Researcher: The binder covers a mostly helical surface of the DNA replication complex GINS protein PSF1 from Strongyloidea, where hydrophobic side chains lie among arginines.

The target sequence is: MPIDNENLEGVADQALLLLTQMKRNPDVMPPYNEEAMRACIAKMNELYNLNNECVTRLRSQGERASRELEALMICRNDALQHIRRCCLAYIHARAERIRSYRWRLGGVLPASIKVNAFIYAERIA

The starting binder is: MKDKKELRKEIFKLMDYLVDIVIKEIISGDPSFGENALSFGKIEQEILNAMIEFIELEEKEEEKK

Predicted complex (target, then binder):
């Protein structure tokens, strides 16, 4: 279990890291953060599976016990959707930044961008 | 061996494909399980490699002059 028993504390930290990396580096393309993305997807799947378990229990429980379970399911779903939005914003921001490089390929490219072509935006005249 | 014009076209197609991945994840309604998001980095690397090849072709052209 990659996440401790605090449930929702810090649950979106990896997703927020993705967005922070893009914001800190507006003029370059940082490497794709696959590890953070995998962690976000794993956390979303975990929250989803926990809520599926709750659906089964809701069908077998009385009304009062169900209120507490429903509140927890709502919090989990809200966290899940927040992580989802961050991940979508990340890949959207990356796709748009890469597309912005189209005009540069019609012009002269600096010879020095072999290793990190995504950094060339600062070096193109 | 590709020339620069053909390589530029390939790069643009890959860039358009990345946008298509984003659109698919938005439309799916349940993108937390989208395998396209995990493959995004590989497609970016293909674009990077193609850009490097483009730069190498420019360097060869400058050396001939």
């Amino acid at each position: 279990m990659p996440i401790d028993n605090e449930n929702l504390e810090g649950v979106a930290d990896q997703a927020l890291l993705l967005l922070t990396q893009m914001k800190r580096n507006p003029d370059v393309m940082p490497p794709y953060n696959e590890e953070a993305m995998r962690a976000c997807i794993a956390k979303m799947n975990e929250l989803y599976n926990l809520n599926n378990e709750c659906v089964t229990r809701l069908r077998s429980q009385g009304e009062r016990a169900s209120r507490e379970l429903e509140a927890l399911m709502i919090c989990r779903n809200d966290a899940l959707q927040h992580i989802r939005r961050c991940c979508l914003a990340y890949i959207h921001a990356r796709a748009e930044r890469i597309r912005s490089y189209r005009w540069r390929l019609g012009g002269v490219l600096p010879a020095s961008i072999k290793v990190n072509a995504f950094i060339y935006a600062e070096r193109i005249a | 061996m590709k020339d620069k014009k053909e390589l530029r076209k390939e790069i643009f197609k890959l860039m358009d494909y990345l946008v298509d991945i984003v659109i698919k994840e938005i439309i799916s309604g349940d993108p937390s399980f989208g395998e396209n998001a995990l493959s995004f980095g590989k497609i970016e690397q293909e674009i990077l490699n193609a850009m490097i090849e483009f730069i190498e072709l420019e360097e060869k052209e400058e050396e001939k002059k």

How does it sit?

Modeller: Its first helix runs past target Leu88, Arg102 and Leu105, while its second meets target Tyr32, Arg94 and Ile98. All structures and outcomes here are computed predictions, not laboratory measurements. Each variant is compared with the baseline, the best design so far.

Researcher: Take histidine in place of Phe12, which rests against target Arg102 and Leu105, and aspartate in place of Glu59, which pairs with target Lys114.

Modeller: That variant is a poorer predicted binder. Asp59 keeps the salt bridge. His12 hydrogen-bonds to target Arg102 but leaves Leu105, and binder Asp16 loses its Arg102 salt bridge. The new polar contact may not repay those losses.

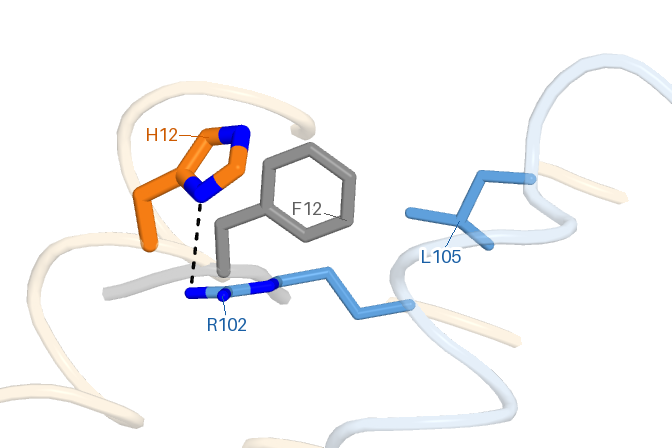
Histidine (orange, new) in place of Phe12 (gray, old), with target Arg102 and Leu105 in blue. In every panel, a dashed line is a polar contact in that particular model; the text goes by what most predictions agree on, which may be fewer bonds.

Researcher: What about histidine in place of Arg8, which touches target Leu105 and hydrogen-bonds to its backbone, with tyrosine in place of Leu38, which contacts target Arg38 and Ile41?

Modeller: It is inferior by the score, with no reliable placement. Histidine may lack arginine's reach, though tyrosine's bulk could also matter.

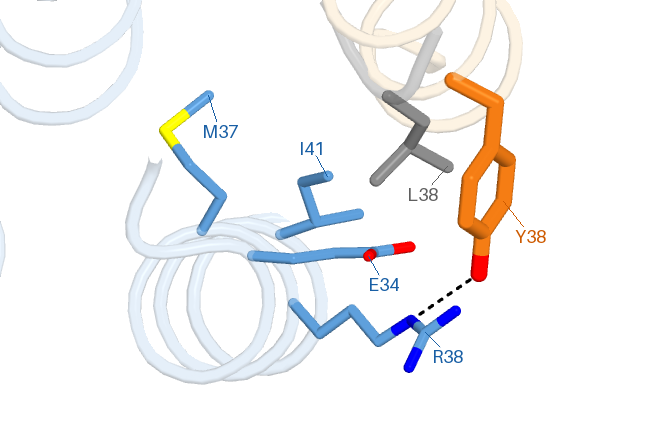
Tyrosine in place of Leu38, near target Arg38 and Ile41.

Researcher: And isoleucine in place of loop residue Pro31, with leucine in place of Glu58? The originals only graze target Arg84 and Gly107, respectively.

Modeller: The score is essentially unchanged, so the baseline stays. The pose shifts and Ile31 meets target Tyr48, while Leu58 finds no lasting partner.

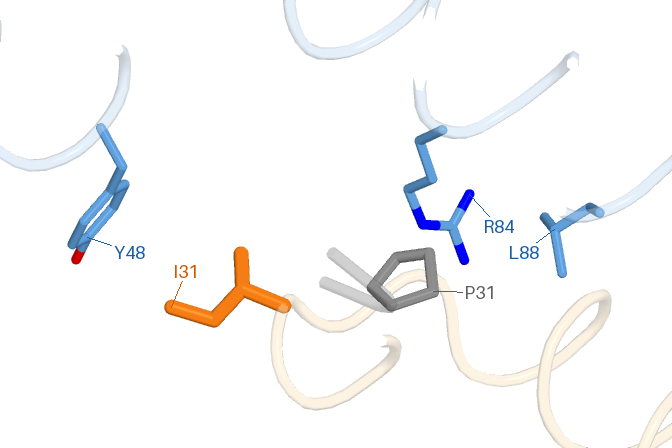
Isoleucine in place of Pro31, with target Tyr48, Arg84 and Leu88.

Researcher: Suppose we put lysine in place of Glu25, which touches target Leu88, and glutamate in place of Phe40, which nestles among target Tyr32, Ile91, Arg94 and Ala95.

Modeller: We get a much poorer predicted binder, with an uncertain pose. Burying a charge where the ring sat is probably costly, although Lys25 may contribute.

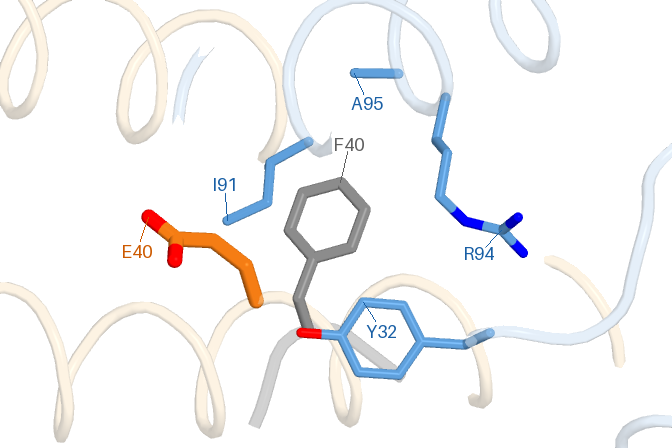
Glutamate in place of Phe40, among target Tyr32, Ile91, Arg94 and Ala95.

Researcher: How about isoleucine in place of Arg8, the partner of target Leu105, and glutamine in place of Met51, which lies against target Tyr101?

Modeller: By the score it is far inferior, and no dependable pose emerges. Isoleucine cannot make arginine's side-chain hydrogen bond, and glutamine makes a hydrophobic contact polar. Either could be responsible.

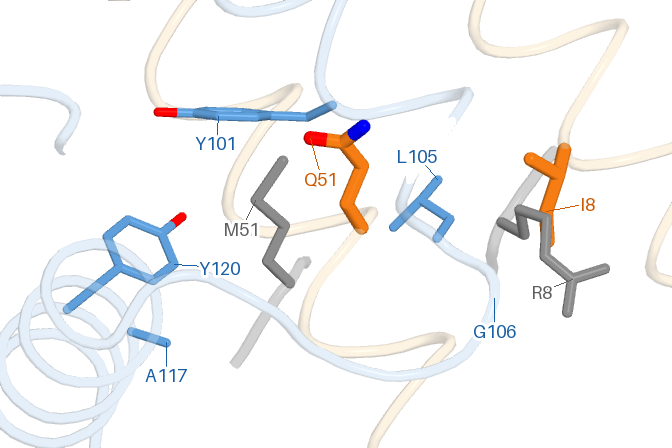
Glutamine in place of Met51 and isoleucine in place of Arg8, near target Tyr101 and Leu105.

Researcher: Consider valine in place of Ala37, whose backbone hydrogen-bonds to target Tyr32, and valine in place of Ile52, which has no consistent target contact.

Modeller: This is a much better predicted binder, and both substitutions enter the baseline. The valines' own contacts are unchanged. Elsewhere, binder Phe33 gains target Ile41 and Arg84, and binder Asp30 makes a backbone hydrogen bond to Arg84, while Asp16 and Phe40 lose contacts. Better seating near the binder's loop may explain the gain, but neither valine can be singled out.

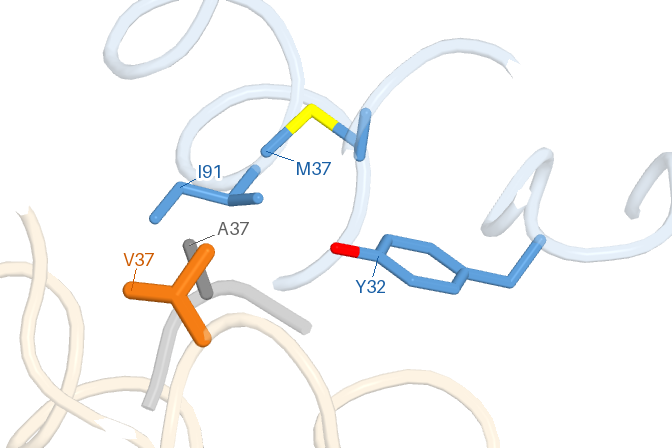
Valine in place of Ala37, near target Tyr32, Met37 and Ile91, with the old binder overlaid on the new pose.

Researcher: What of asparagine in place of Ile23, which has no regular partner, and glutamine in place of Glu44, which touches target Tyr32 and Ile98 and salt-bridges Arg94?

Modeller: The variant is far inferior by the score. Asn23 brushes target His92. Gln44 hydrogen-bonds to target Arg94 and the Ile91 backbone, but a neutral amide probably substitutes poorly for the charge pair.

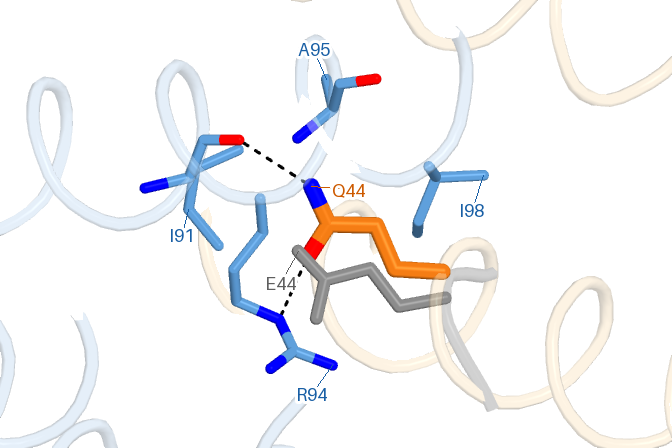
Glutamine in place of Glu44, near target Ile91, Arg94 and Ile98.

Researcher: Now take leucine in place of Ile11, valine in place of Pro31 and aspartate in place of Ile47, which touch target Leu105, Tyr48 and Ile98, respectively. Add tryptophan in place of Ile27, which lacks a stable contact.

Modeller: Together they give a much poorer predicted binder that cannot be placed reliably. A charge against target Ile98 is a plausible cause, but it is not isolated.

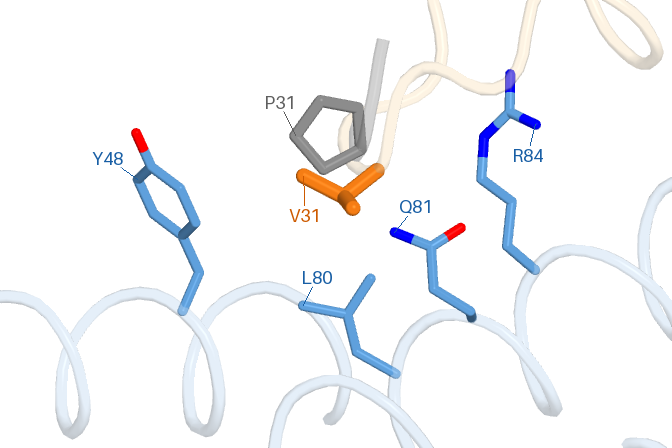
Valine in place of Pro31, near target Tyr48 and Arg84.

Researcher: Binder Phe33 sits among target Ile41, Met44, Arg84, Cys87 and Leu88, Phe54 touches target Leu105, and Ser32 skims target Asn45. What about valine in place of Phe33, Phe54 and the unengaged Ile23, with aspartate in place of Ser32?

Modeller: By the score, that is inferior. In a different pose, Val23 reaches target Leu88, but the other new residues hold no contacts. Valine is probably too short to replace the rings.

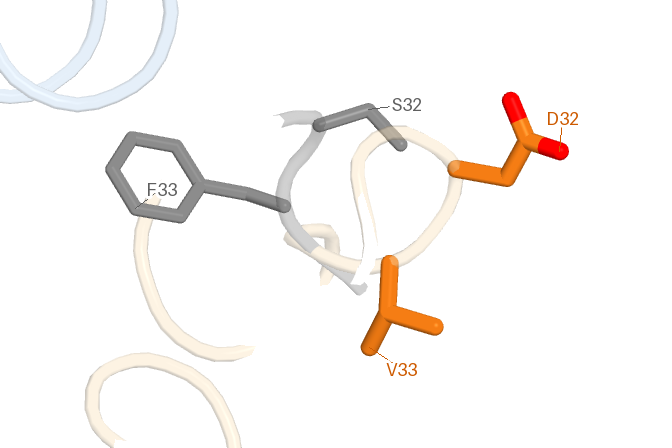
Valine in place of Phe33 and aspartate in place of Ser32, with no target residue close enough to draw.

Researcher: And tyrosine in place of both Phe12, beside target Arg102 and Leu105, and Phe33, in its pocket?

Modeller: The result is a far poorer predicted binder. Tyr12 keeps its partners, but Tyr33 only brushes target Ile41 and Asn45. The largely hydrophobic pocket may not accommodate a hydroxyl.

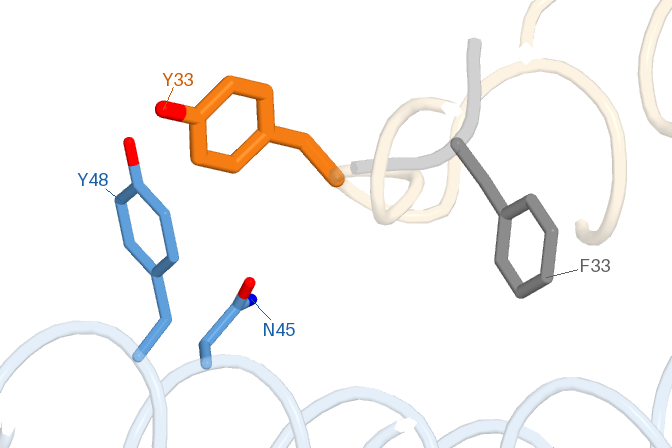
Tyrosine in place of Phe33, near target Asn45 and Tyr48.

Researcher: Take glycine in place of Pro31, beside target Tyr48, and leucine in place of Met51, against target Tyr101 and Leu105. Add tyrosine in place of Phe40, which touches target Tyr32 and Ile91, and of Phe54, which touches Leu105.

Modeller: This variant is inferior by the score. Both tyrosines retain their contacts, and Tyr40 adds a hydrogen bond to the target's Ile91 backbone. However, Gly31 and Leu51 make only glancing contacts, and binder Glu44 loses packing against target Tyr32 and Arg94. Looser packing may outweigh the new bond.

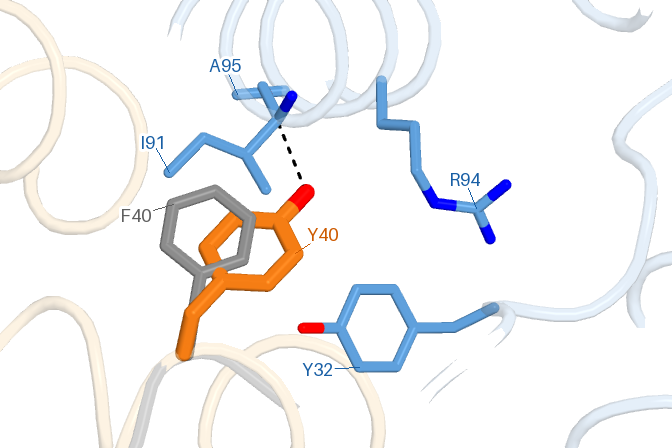
Tyrosine in place of Phe40, among target Tyr32, Ile91, Arg94 and Ala95.

Researcher: What about leucine in place of Phe12, against target Arg102 and Leu105, and aspartate in place of Glu25, which has a backbone hydrogen bond with target Arg84?

Modeller: It comes out a much poorer predicted binder. Both positions keep their contacts. Binder Met51 loses target Leu105, but the contacts hardly explain so large a drop.

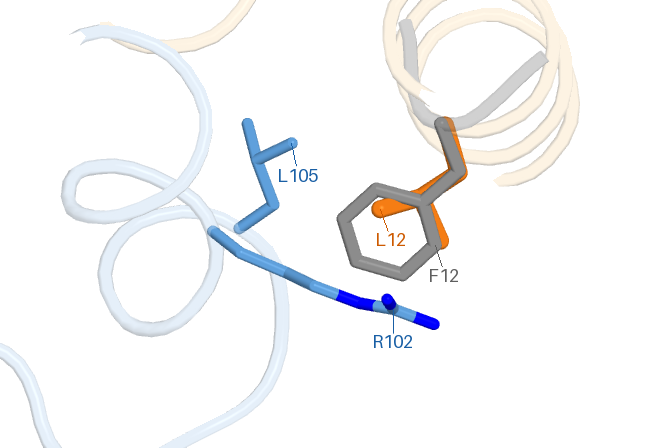
Leucine in place of Phe12, beside target Arg102 and Leu105.

Researcher: And serine in place of Phe12, at that same site, with arginine in place of Pro31, which meets target Tyr48?

Modeller: That makes a poorer predicted binder. Ser12 hydrogen-bonds to target Arg102 but gives up the ring's packing, and Arg31 finds no steady partner. Lost nonpolar contact is a possible cause.

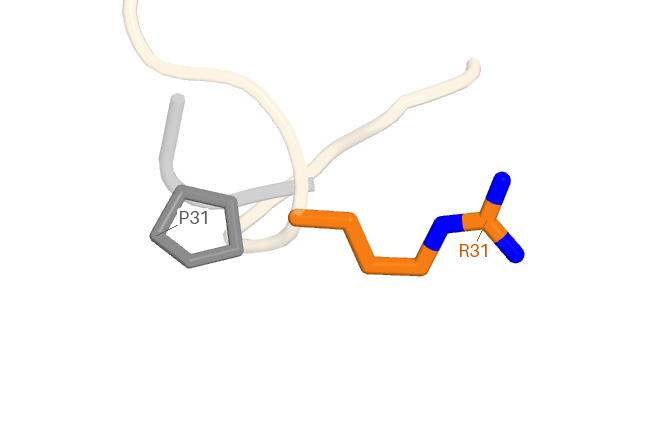
Arginine in place of Pro31, with no target residue near enough to show.

Researcher: Consider tyrosine in place of Arg8, on target Leu105, and alanine in place of Ser32, grazing target Asn45. Add leucine in place of the pocketed Phe33, and glutamine in place of Glu44, the partner of target Arg94.

Modeller: The combination is far inferior by the score, without a trustworthy pose. Losing both the pocket ring and the salt bridge may be too much, though their effects cannot be separated.

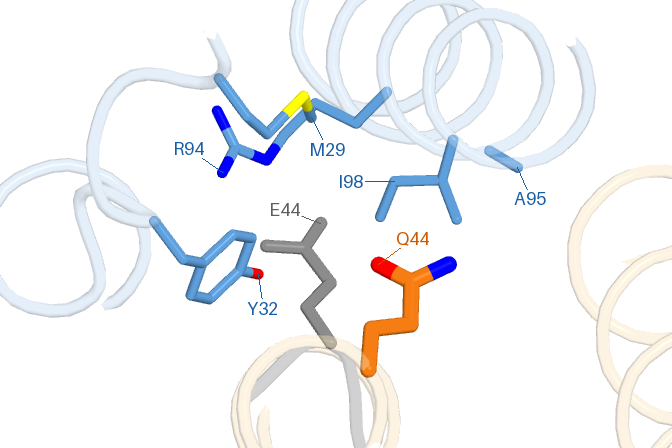
Glutamine in place of Glu44, near target Tyr32, Arg94 and Ile98.

Researcher: Suppose we put isoleucine in place of Met15, which contacts target Ile98, Arg99 and Arg102, and leucine in place of Glu25, backbone-bonded to target Arg84. Include alanine in place of Leu38, against target Arg38 and Ile41, and lysine in place of the unengaged Ser39.

Modeller: It is superior by the score and becomes the baseline. Ile15 keeps methionine's partners, Leu25 keeps the backbone bond and adds target Ile91, and Ala38 and Lys39 make no lasting contact. Binder Asp16 regains its salt bridge to target Arg102, and Leu18 meets target Ala95, though Val22 and Ile26 lose contacts. Leucine plausibly suits this hydrophobic patch, but the credit belongs to the set.

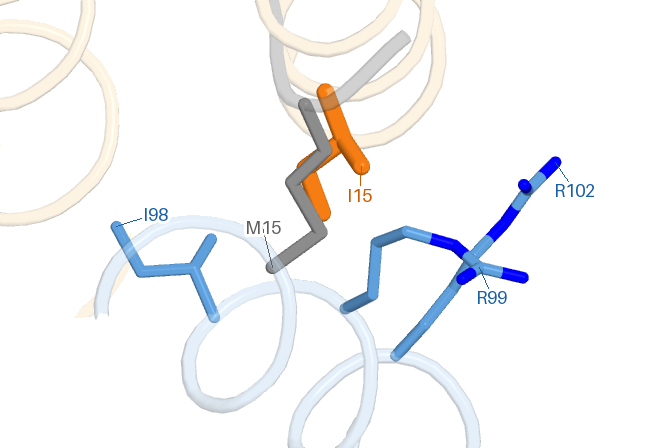
Isoleucine in place of Met15, beside target Ile98, Arg99 and Arg102.

Researcher: What about tyrosine in place of Leu25, on target Ile91, and threonine in place of Ile26, grazing target Arg84 and Leu88? Add aspartate in place of Phe40 and glutamine in place of Glu44, both touching target Tyr32 and Arg94.

Modeller: This is a far poorer predicted binder, with no convincing pose. Again an acid replaces Phe40 and the Glu44 charge disappears, probably disrupting the interface's centre.

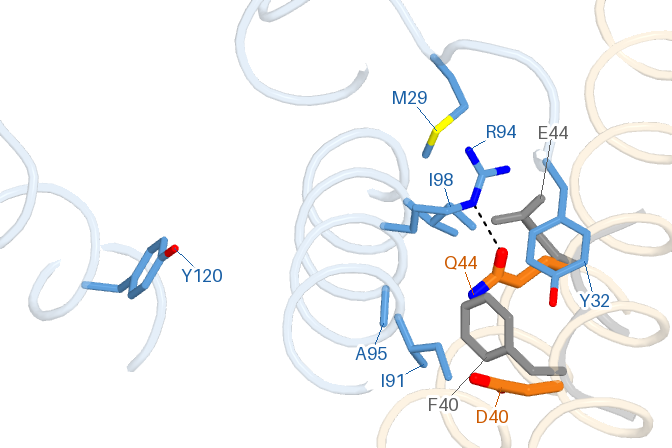
Glutamine in place of Glu44 and aspartate in place of Phe40, near target Tyr32, Ile91 and Arg94.

Researcher: Which design is best overall?

Modeller: The one carrying Ile15, Leu25, Val37, Ala38, Lys39 and Val52. It is a much better predicted binder than the start, with a confidently modelled interface.

Its sequence is: MKDKKELRKEIFKLIDYLVDIVIKLIISGDPSFGENVAKFGKIEQEILNAMVEFIELEEKEEEKK

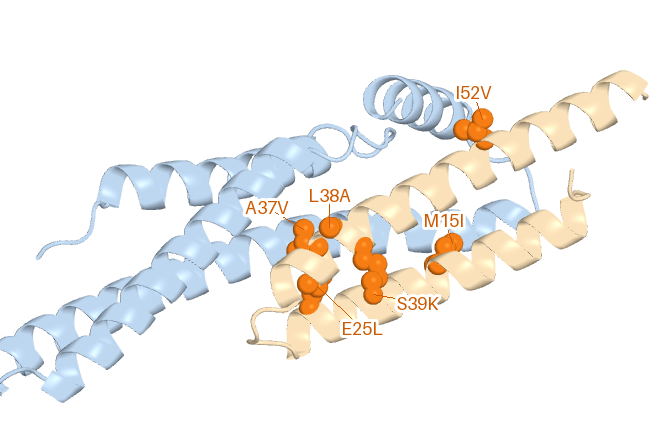
The final complex, with the target pale blue, the binder pale orange and the changed side chains as orange spheres.

Researcher: So what does this target want?

Modeller: The predictions favor a hydrophobic strip flanked by charge pairs. Binder Phe33 fills the pocket around target Ile41, Met44 and Leu88, while Leu25, Val37 and Phe40 gather around target Ile91. Binder Ile15, Leu18 and Ile47 cover target Ile98, and Met51 meets Tyr101. Target Leu105 takes binder Ile11, Phe12, Phe54 and a backbone hydrogen bond from Arg8. Acids at binder positions 16 and 44 pair with target Arg102 and Arg94.

They disfavor charges at binder positions 40 and 47, a neutral amide at 44, smaller or hydroxylated side chains at 12 and 33, and replacing Arg8 or Met51. Every substitution comes bundled with others, so these preferences remain inferences.